# Reading a nanobody interface with a YybH family protein

A tryptophan, set in a helix, is the most distinctive residue of this site on a YybH family protein from Azovibrio restrictus. The rest of the site mixes hydrophobic, polar and acidic side chains from helices, strands and loops. Every structure and every effect on binding described here is a computational prediction, not a measurement.

Target sequence: MNPPAPPLFATPEDAESAFYDAIAKGDLEALMAVWSEDEEVICTHPTGQQLQGLAAIRESWRQVLATTRLQINGNRIAQWQGMLLSVHQIVEHLQVGEEITGPLQATNVFTRGPHGWRLVCRHSSAAAEPTVSEGEHRVLH

Starting nanobody: QVQLVESGGGLVQAEGSLRLSCLVSGDVIRFLSMGWYRQAPGKQREFVARIDFLDRIEYADSVRGRFTISKDNSKKTLYLQMGSLQPEDTAVYYCRLFLMVIYWGQGTQVTVSS

The two are predicted to dock like this:
């Protein structure tokens, strides 16, 4: 049996919707199809774990999808789109069963390639507190 | 690897108190939520209490007012203070950690005698 042709994502919004839909369905192959095969790819989980390359991203998401029925409910609050690049800022809530965790901040970066738009970089953050006032702390990391 | 080790269970008289501890070992930068679940013989595992990364706390209705969840980030420890214990609270109590992946401890037995 031949593998299906790579999906075509005509807009970065289509690729982004496919990303969240694949997670909700627990569909690792659909999820990996959203990622670019032509560019360096990076995914940073809200826990601070950084994953470089398709193999690391696949293995991490395999573990996530195998142990949870995760749903990520995102609201895009900003978008900067050019001809070949789109950068999205998303406010996310994570749902596992009846537990809802959030808000979390995410940045998703898409590029246009031979099969339409593909995800190249995702950074998600679980910041507990905003940066403290400049007069109170000198915390740098 | 992340590991969870519960302690503090045991046999206690009705109306008594116990404090459960869950030590999180391994290199954990940031959790999304931590919680306690319990399973009585012949029943499904049920939610007891949870605290998330914003320190928001939720309790099951059956324990609200009697149990208090807390954490100590410096000791990487989650606590469950259980008061006014009744025989119906008898169960194995499990610690749960959500880090995109879900981790469970092996459980600690709590037995409440009349």
């Amino acid at each position: 049996m031949n593998p299906p042709a790579p999906p075509l994502f005509a807009t970065p919004e289509d690729a982004e919707s496919a990303f969240y839909d694949a997670i909700a369905k627990g569909d690792l192959e659909a999820l990996m199809a959203v990622w670019s095969e032509d560019e360096e790819v990076i995914c940073t989980h809200p826990t601070g774990q950084q994953l470089q390359g398709l193999a690391a991203i696949r293995e991490s998401w395999r573990q996530v999808l195998a142990t949870t029925r995760l749903q990520i409910n995102g609201n895009r609050i900003a978008q900067w789109q050019g001809m070949l690049l789109s950068v999205h800022q998303i406010v996310e809530h994570l749902q596992v069963g009846e537990e809802i965790t959030g808000p979390l901040q995410a940045t998703n970066v898409f590029t246009r390639g031979p099969h339409g738009w593909r995800l190249v970089c995702r950074h998600s953050s679980a910041a507990a507190e905003p940066t403290v006032s400049e007069g109170e702390h000198r915390v740098l990391h | 690897q992340v590991q969870l080790v519960e302690s503090g269970g045991g046999l206690v008289q009705a109306e008594g108190s116990l404090r459960l501890s869950c030590l999180v070992s391994g290199d954990v930068i940031r959790f999304l939520s931590m919680g306690w679940y319990r399973q009585a013989p012949g029943k499904q595992r049920e939610f007891v209490a949870r605290i998330d990364f914003l320190d928001r706390i939720e309790y099951a209705d059956s324990v609200r007012g009697r149990f208090t969840i807390s954490k100590d980030n410096s000791k990487k420890t989650l606590y469950l203070q259980m008061g006014s214990l009744q025989p119906e609270d008898t169960a194995v109590y499990y610690c749960r950690l959500f880090l995109m992946v879900i981790y469970w401890g092996q459980g600690t037995q709590v037995t409440v005698s009349s």

Numbering runs sequentially along each chain and follows no antibody scheme. Each variant is built from, and compared with, the working design, meaning the best one so far.

## D27M

This mutation is predicted to be beneficial. In the binder's first binding loop, CDR1, D27 has no stable partner, and methionine only grazes target A126. The whole nanobody shifts, however. Binder V2 meets target T47, and binder F31 settles against target G102 with a hydrogen bond between their backbones. Meanwhile, binder R30, L32 and F53 leave target T47, P46 and L104, respectively. The gain may owe more to this new seating than to the methionine's own contact. D27M enters the working design.

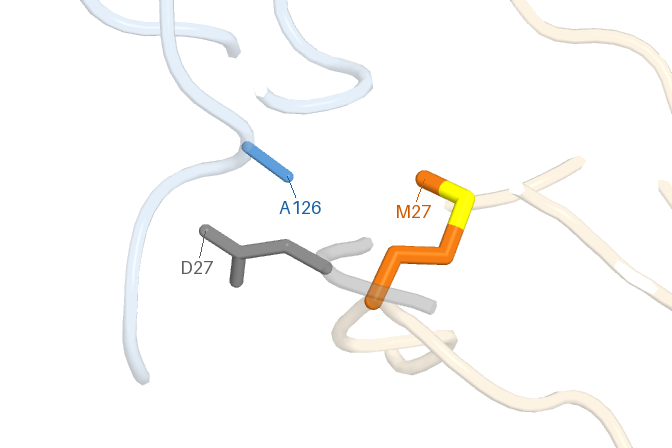
D27M near target A126, with the earlier binder overlaid on the new pose, the old side chain gray, the new one orange and the target blue. Dashes in these pictures mark polar contacts in a single prediction; a bond that most other predictions lack is treated as absent in the text.

## F53S+Y103D

Computed binding goes down. In CDR2, binder F53 lies against target H93 and I100, whereas the small serine meets target T101 instead. In CDR3, aspartate gives up the light touch of binder Y103 on target T47. Lost aromatic packing is a plausible cause, though the two effects cannot be separated.

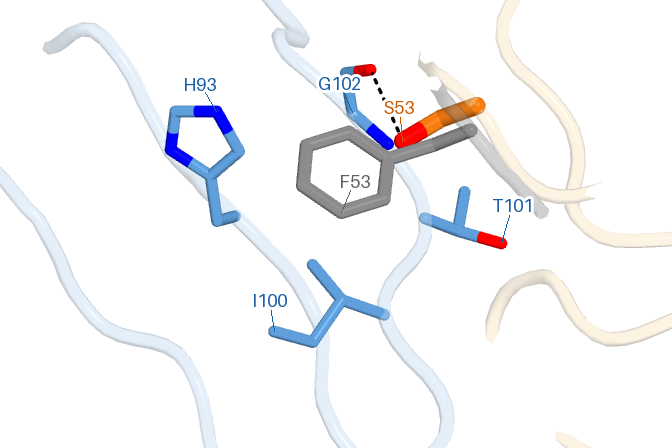
F53S beside target H93, I100, T101 and G102.

## L32Y

The calculation disfavors this variant. Binder L32 only brushes target T101, while tyrosine rests against target T101 and L104. The contacts do not explain the decline, a reminder that added packing need not help.

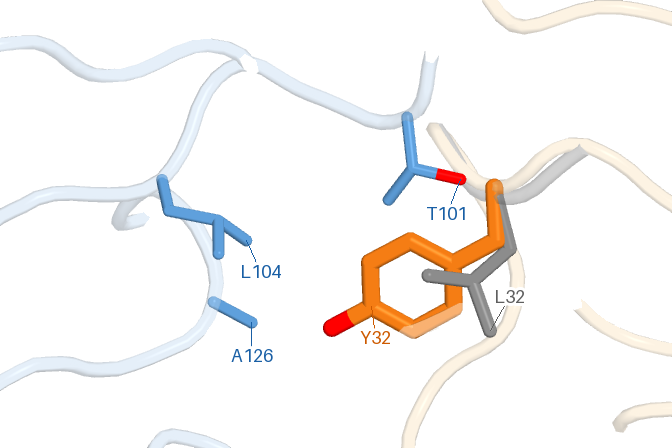
L32Y with target T101, L104 and A126.

## L99S

Serine here is predicted to be strongly deleterious. Binder L99, in CDR3, sits against the nonpolar target residues P46 and L104, and the variant cannot be placed reliably on the target. Leucine probably provides a hydrophobic anchor that a short, polar side chain cannot.

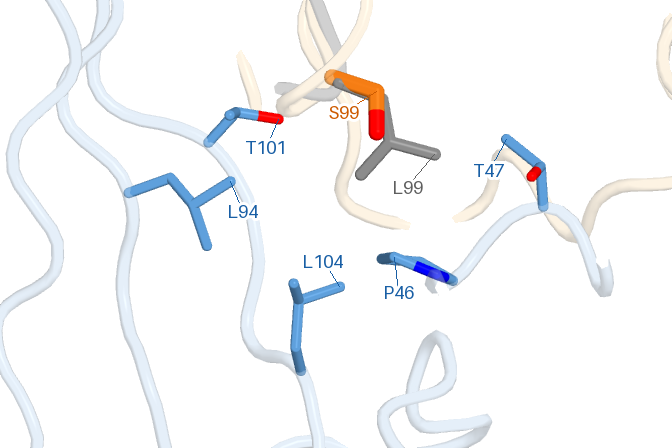
L99S among target P46, T47, L94, T101 and L104.

## F98Q+M100S

Computed binding falls sharply. Binder F98 covers target L70, L94 to V96 and E99 to T101, while binder M100 nestles against target H45, P46, V64 and the tryptophan, W61. Their backbones also hydrogen-bond to target T101 and T68, respectively. With both replaced, no trustworthy pose emerges. Stripping so much nonpolar surface from CDR3 is the likely reason, but neither mutation can be blamed alone.

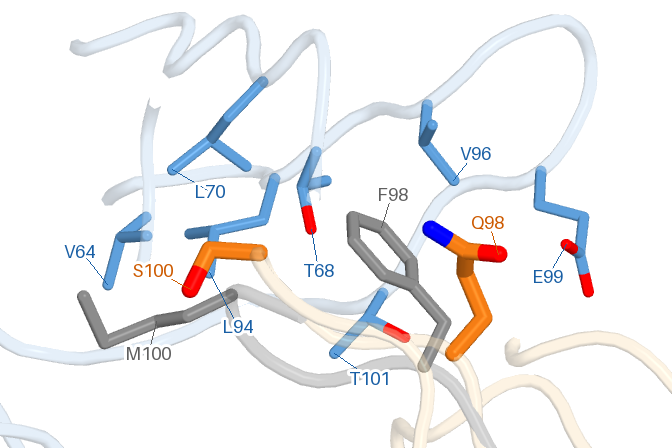
F98Q+M100S overlaid on the earlier pose, with target V64, T68, L70, L94, V96, E99 and T101.

## R30N

This change is predicted to be neutral. Binder R30, in CDR1, forms a salt bridge with target E129, and asparagine finds no lasting partner. The bridge apparently adds little, as is common when water competes for the charges. The working design keeps R30.

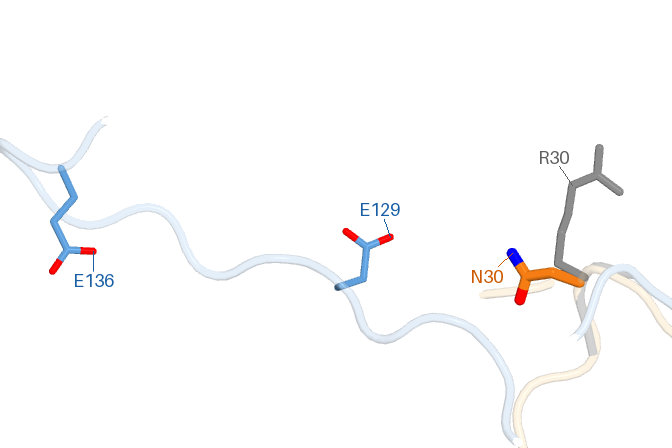
R30N with target E129 and E136.

## F98L

The calculation favors leucine. It keeps the phenylalanine's contacts with target V96 and E99 to T101, including the backbone hydrogen bond to T101, but no longer reaches target L70, L94 or Q95. Binder F53 also gains contact with target G102. A smaller side chain that is still hydrophobic may let the binder settle more comfortably against this loop. F98L joins D27M in the working design.

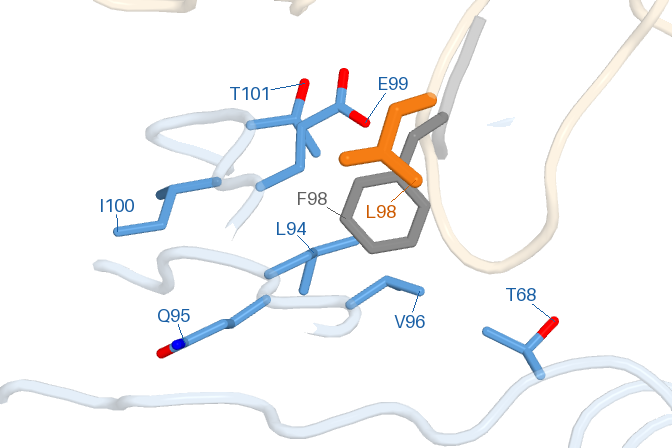
F98L beside target L94 to V96 and E99 to T101.

## R30L+S33Q

Together these mutations are predicted to be highly deleterious. Leucine at binder position 30 trades the salt bridge to target E129 for a glancing contact with target A126. Binder S33 hydrogen-bonds to target E99 and, through its backbone, to target T101, whereas glutamine merely skims that loop. Binder F31 also loses its packing and backbone bond with target G102, although binder M27 reaches target T47. Since losing the salt bridge is tolerated in R30N, S33Q is the likelier culprit, though it is not tested alone.

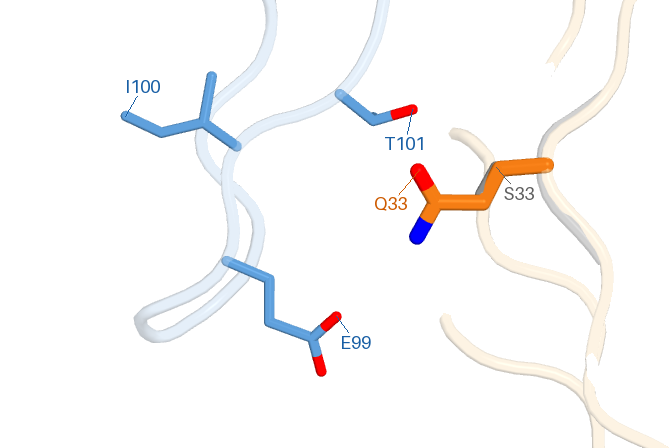
S33Q with target E99, I100 and T101, the earlier binder overlaid on the new pose.

## L98T+Y103H

Computed binding drops. Threonine at binder position 98 keeps the backbone bond to target T101 and adds a hydrogen bond to target E99, but stops packing against target I100 and T101. Histidine loses the contact of binder Y103 with target T47.

Elsewhere, binder R50 gains a salt bridge to target E99, and binder M100 reaches target L70. Binder S33 loses its backbone bond to target T101, and binder F53 leaves target T101 and G102. The new polar contacts seem not to repay these losses.

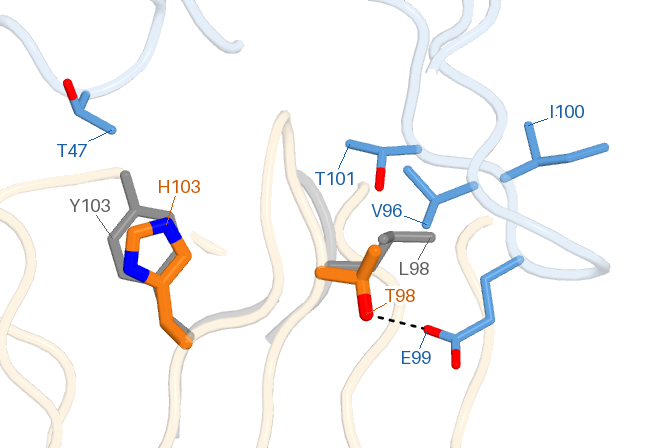
L98T+Y103H with target T47, V96 and E99 to T101.

## F31H+S33H

With two histidines in CDR1, computed binding goes up. Binder H31 preserves the backbone bond to target G102 and the contacts with target P103 and E129, though neither it nor binder F53 now packs against G102. Binder H33 gives up serine's hydrogen bond to target E99 but still lies against it. It keeps the backbone bond to target T101, adds packing there, and hydrogen-bonds to the backbone of target I100.

This closer fit along the loop may explain the gain, but the credit belongs to the pair. Both mutations pass into the working design.

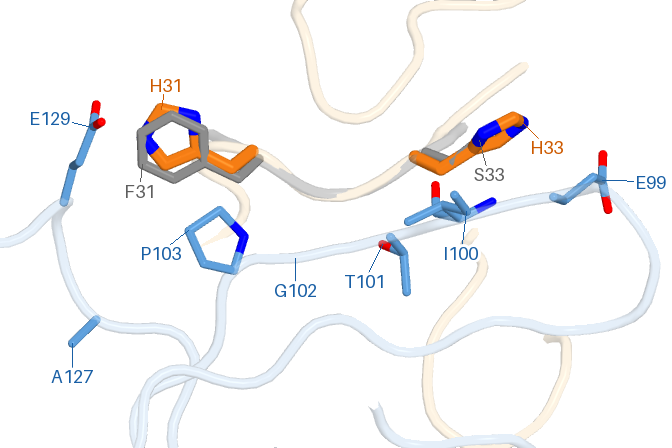
F31H+S33H alongside target E99 to P103, A127 and E129.

## L99Q+Y103R

The calculation strongly disfavors this pair. In the working design, binder L99 meets target P46 and L104, and binder Y103 rests on target T47. The variant has no dependable placement. As with L99S, a polar residue at position 99 probably removes an anchor, although the arginine may contribute.

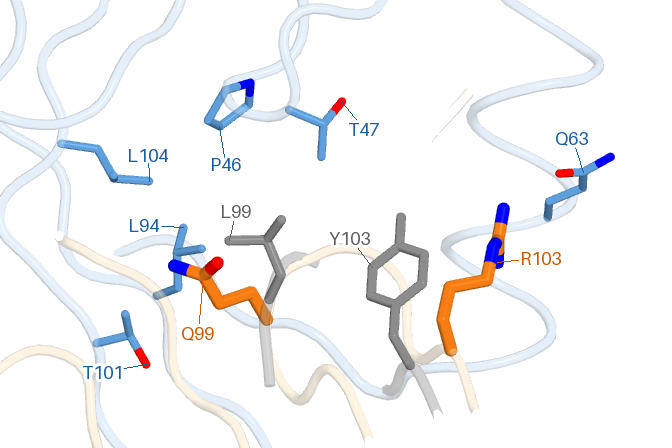
L99Q+Y103R with target P46, T47, Q63, L94, T101 and L104.

## F53K

Lysine is predicted to be deleterious here. It retains the contacts of binder F53 with target I100 and T101, and replaces packing against target H93 with a hydrogen bond. Binder H33 loses its bond to target I100, and binder M100 loses contact with target L94. A flat ring seems to support this region better than a flexible, charged chain.

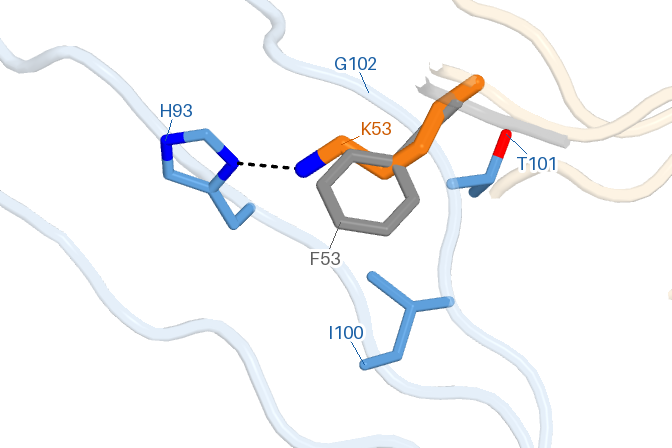
F53K beside target H93, I100, T101 and G102.

## L32M+F53L

Computed binding goes down steeply. Binder L32 now rests on target A126, while methionine only brushes target P46 and A126. Leucine at binder position 53 meets target G102 in place of H93, I100 and T101. Binder V28, H31 and H33 lose packing with target A126, P103 and E99, respectively, although binder M27 and I102 gain target T47 and V96. Both replacements are hydrophobic, so shape appears to matter too.

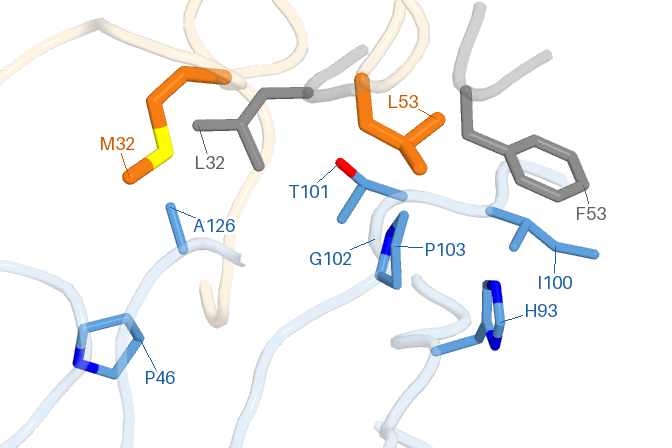
L32M+F53L with target P46, H93, I100 to P103 and A126.

## L32S+L98P

A large deleterious effect is predicted. Serine at binder position 32 leaves target A126 and scarcely reaches target T101. Proline at binder position 98 retains only target V96 and, lacking an amide hydrogen, cannot donate a backbone hydrogen bond. Binder I102 gains target V96, but binder V28 leaves target A126, and binder H33 loses its bond to target I100 and its packing with T101. Either mutation could drive the decline.

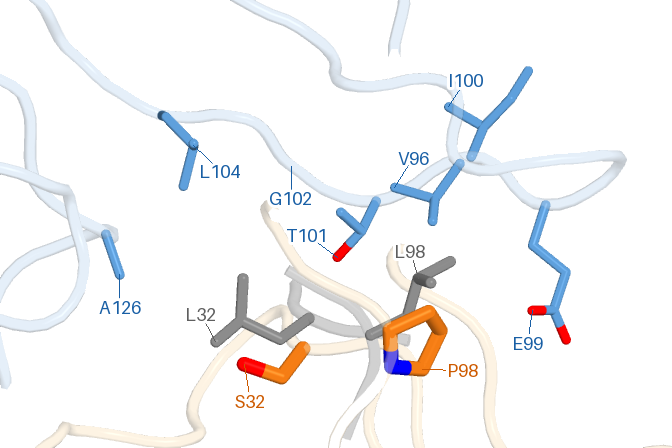
L32S+L98P with target V96, E99 to G102, L104 and A126.

## L32S+F53T

This variant is heavily disfavored by the calculation. Binder S32 loses leucine's contact with target A126 and finds no substitute. Binder T53 abandons target H93, I100 and T101 to touch G102 and hydrogen-bond to its backbone. The same CDR1 contacts disappear as in L32M+F53L, while binder M27 reaches target T47 and binder H31 meets target A127 and A128. The repeated pattern suggests that binder L32, F53 or both help position CDR1.

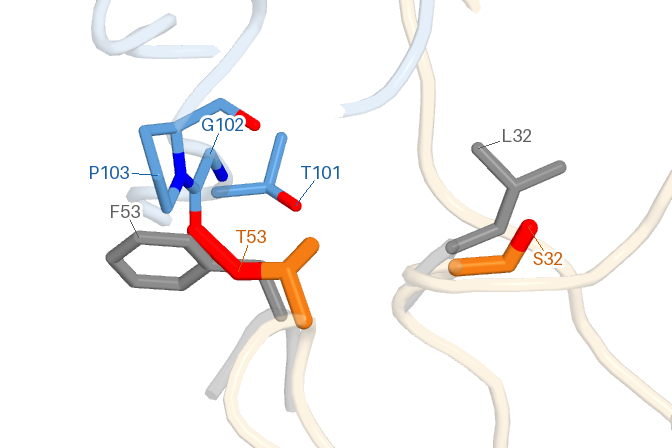
L32S+F53T with target T101, G102 and P103, the earlier binder overlaid on the new pose.

## D27M+F31H+S33H+F98L

The best design overall carries these four mutations. Its computed binding is far better than that of the starting nanobody, and its interface is predicted with confidence.

Final sequence: QVQLVESGGGLVQAEGSLRLSCLVSGMVIRHLHMGWYRQAPGKQREFVARIDFLDRIEYADSVRGRFTISKDNSKKTLYLQMGSLQPEDTAVYYCRLLLMVIYWGQGTQVTVSS

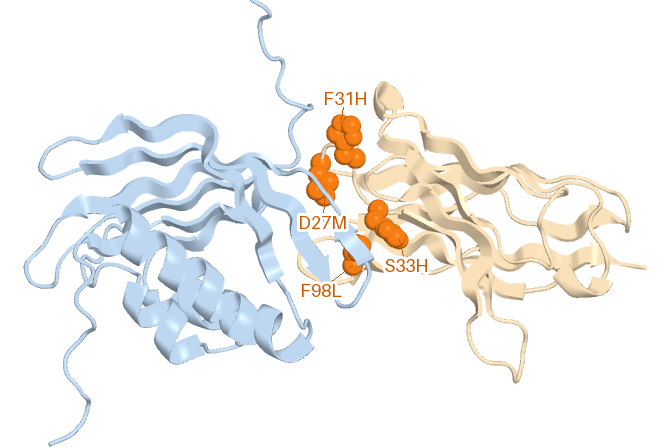
The whole final complex, with the target pale blue, the binder pale orange and the side chains changed from the start as orange spheres.

## What this target wants from a binder

The predictions favor a hydrophobic CDR3. Binder L98 lies against target V96 and E99 to T101, binder L99 against target P46 and L104, and binder M100 against the patch around target W61. Leucine is preferred to phenylalanine at position 98, while the case for methionine at 100 rests on its contacts and one paired change.

They also favor hydrogen bonds along the target loop from I100 to G102, supplied by binder H31, H33 and the backbone of L98. Around these, the preferred binder has an aromatic ring at 53, leucine at 32 and methionine rather than aspartate at 27. Its salt bridge from position 30 appears dispensable.

The calculations argue against polar residues at binder positions 98 to 100, proline at 98, glutamine at 33 and the tested replacements of L32 and F53, although much of that evidence comes from pairs. An extra hydrogen bond or salt bridge is not predicted to help when it comes at the cost of well-fitted packing and existing backbone bonds.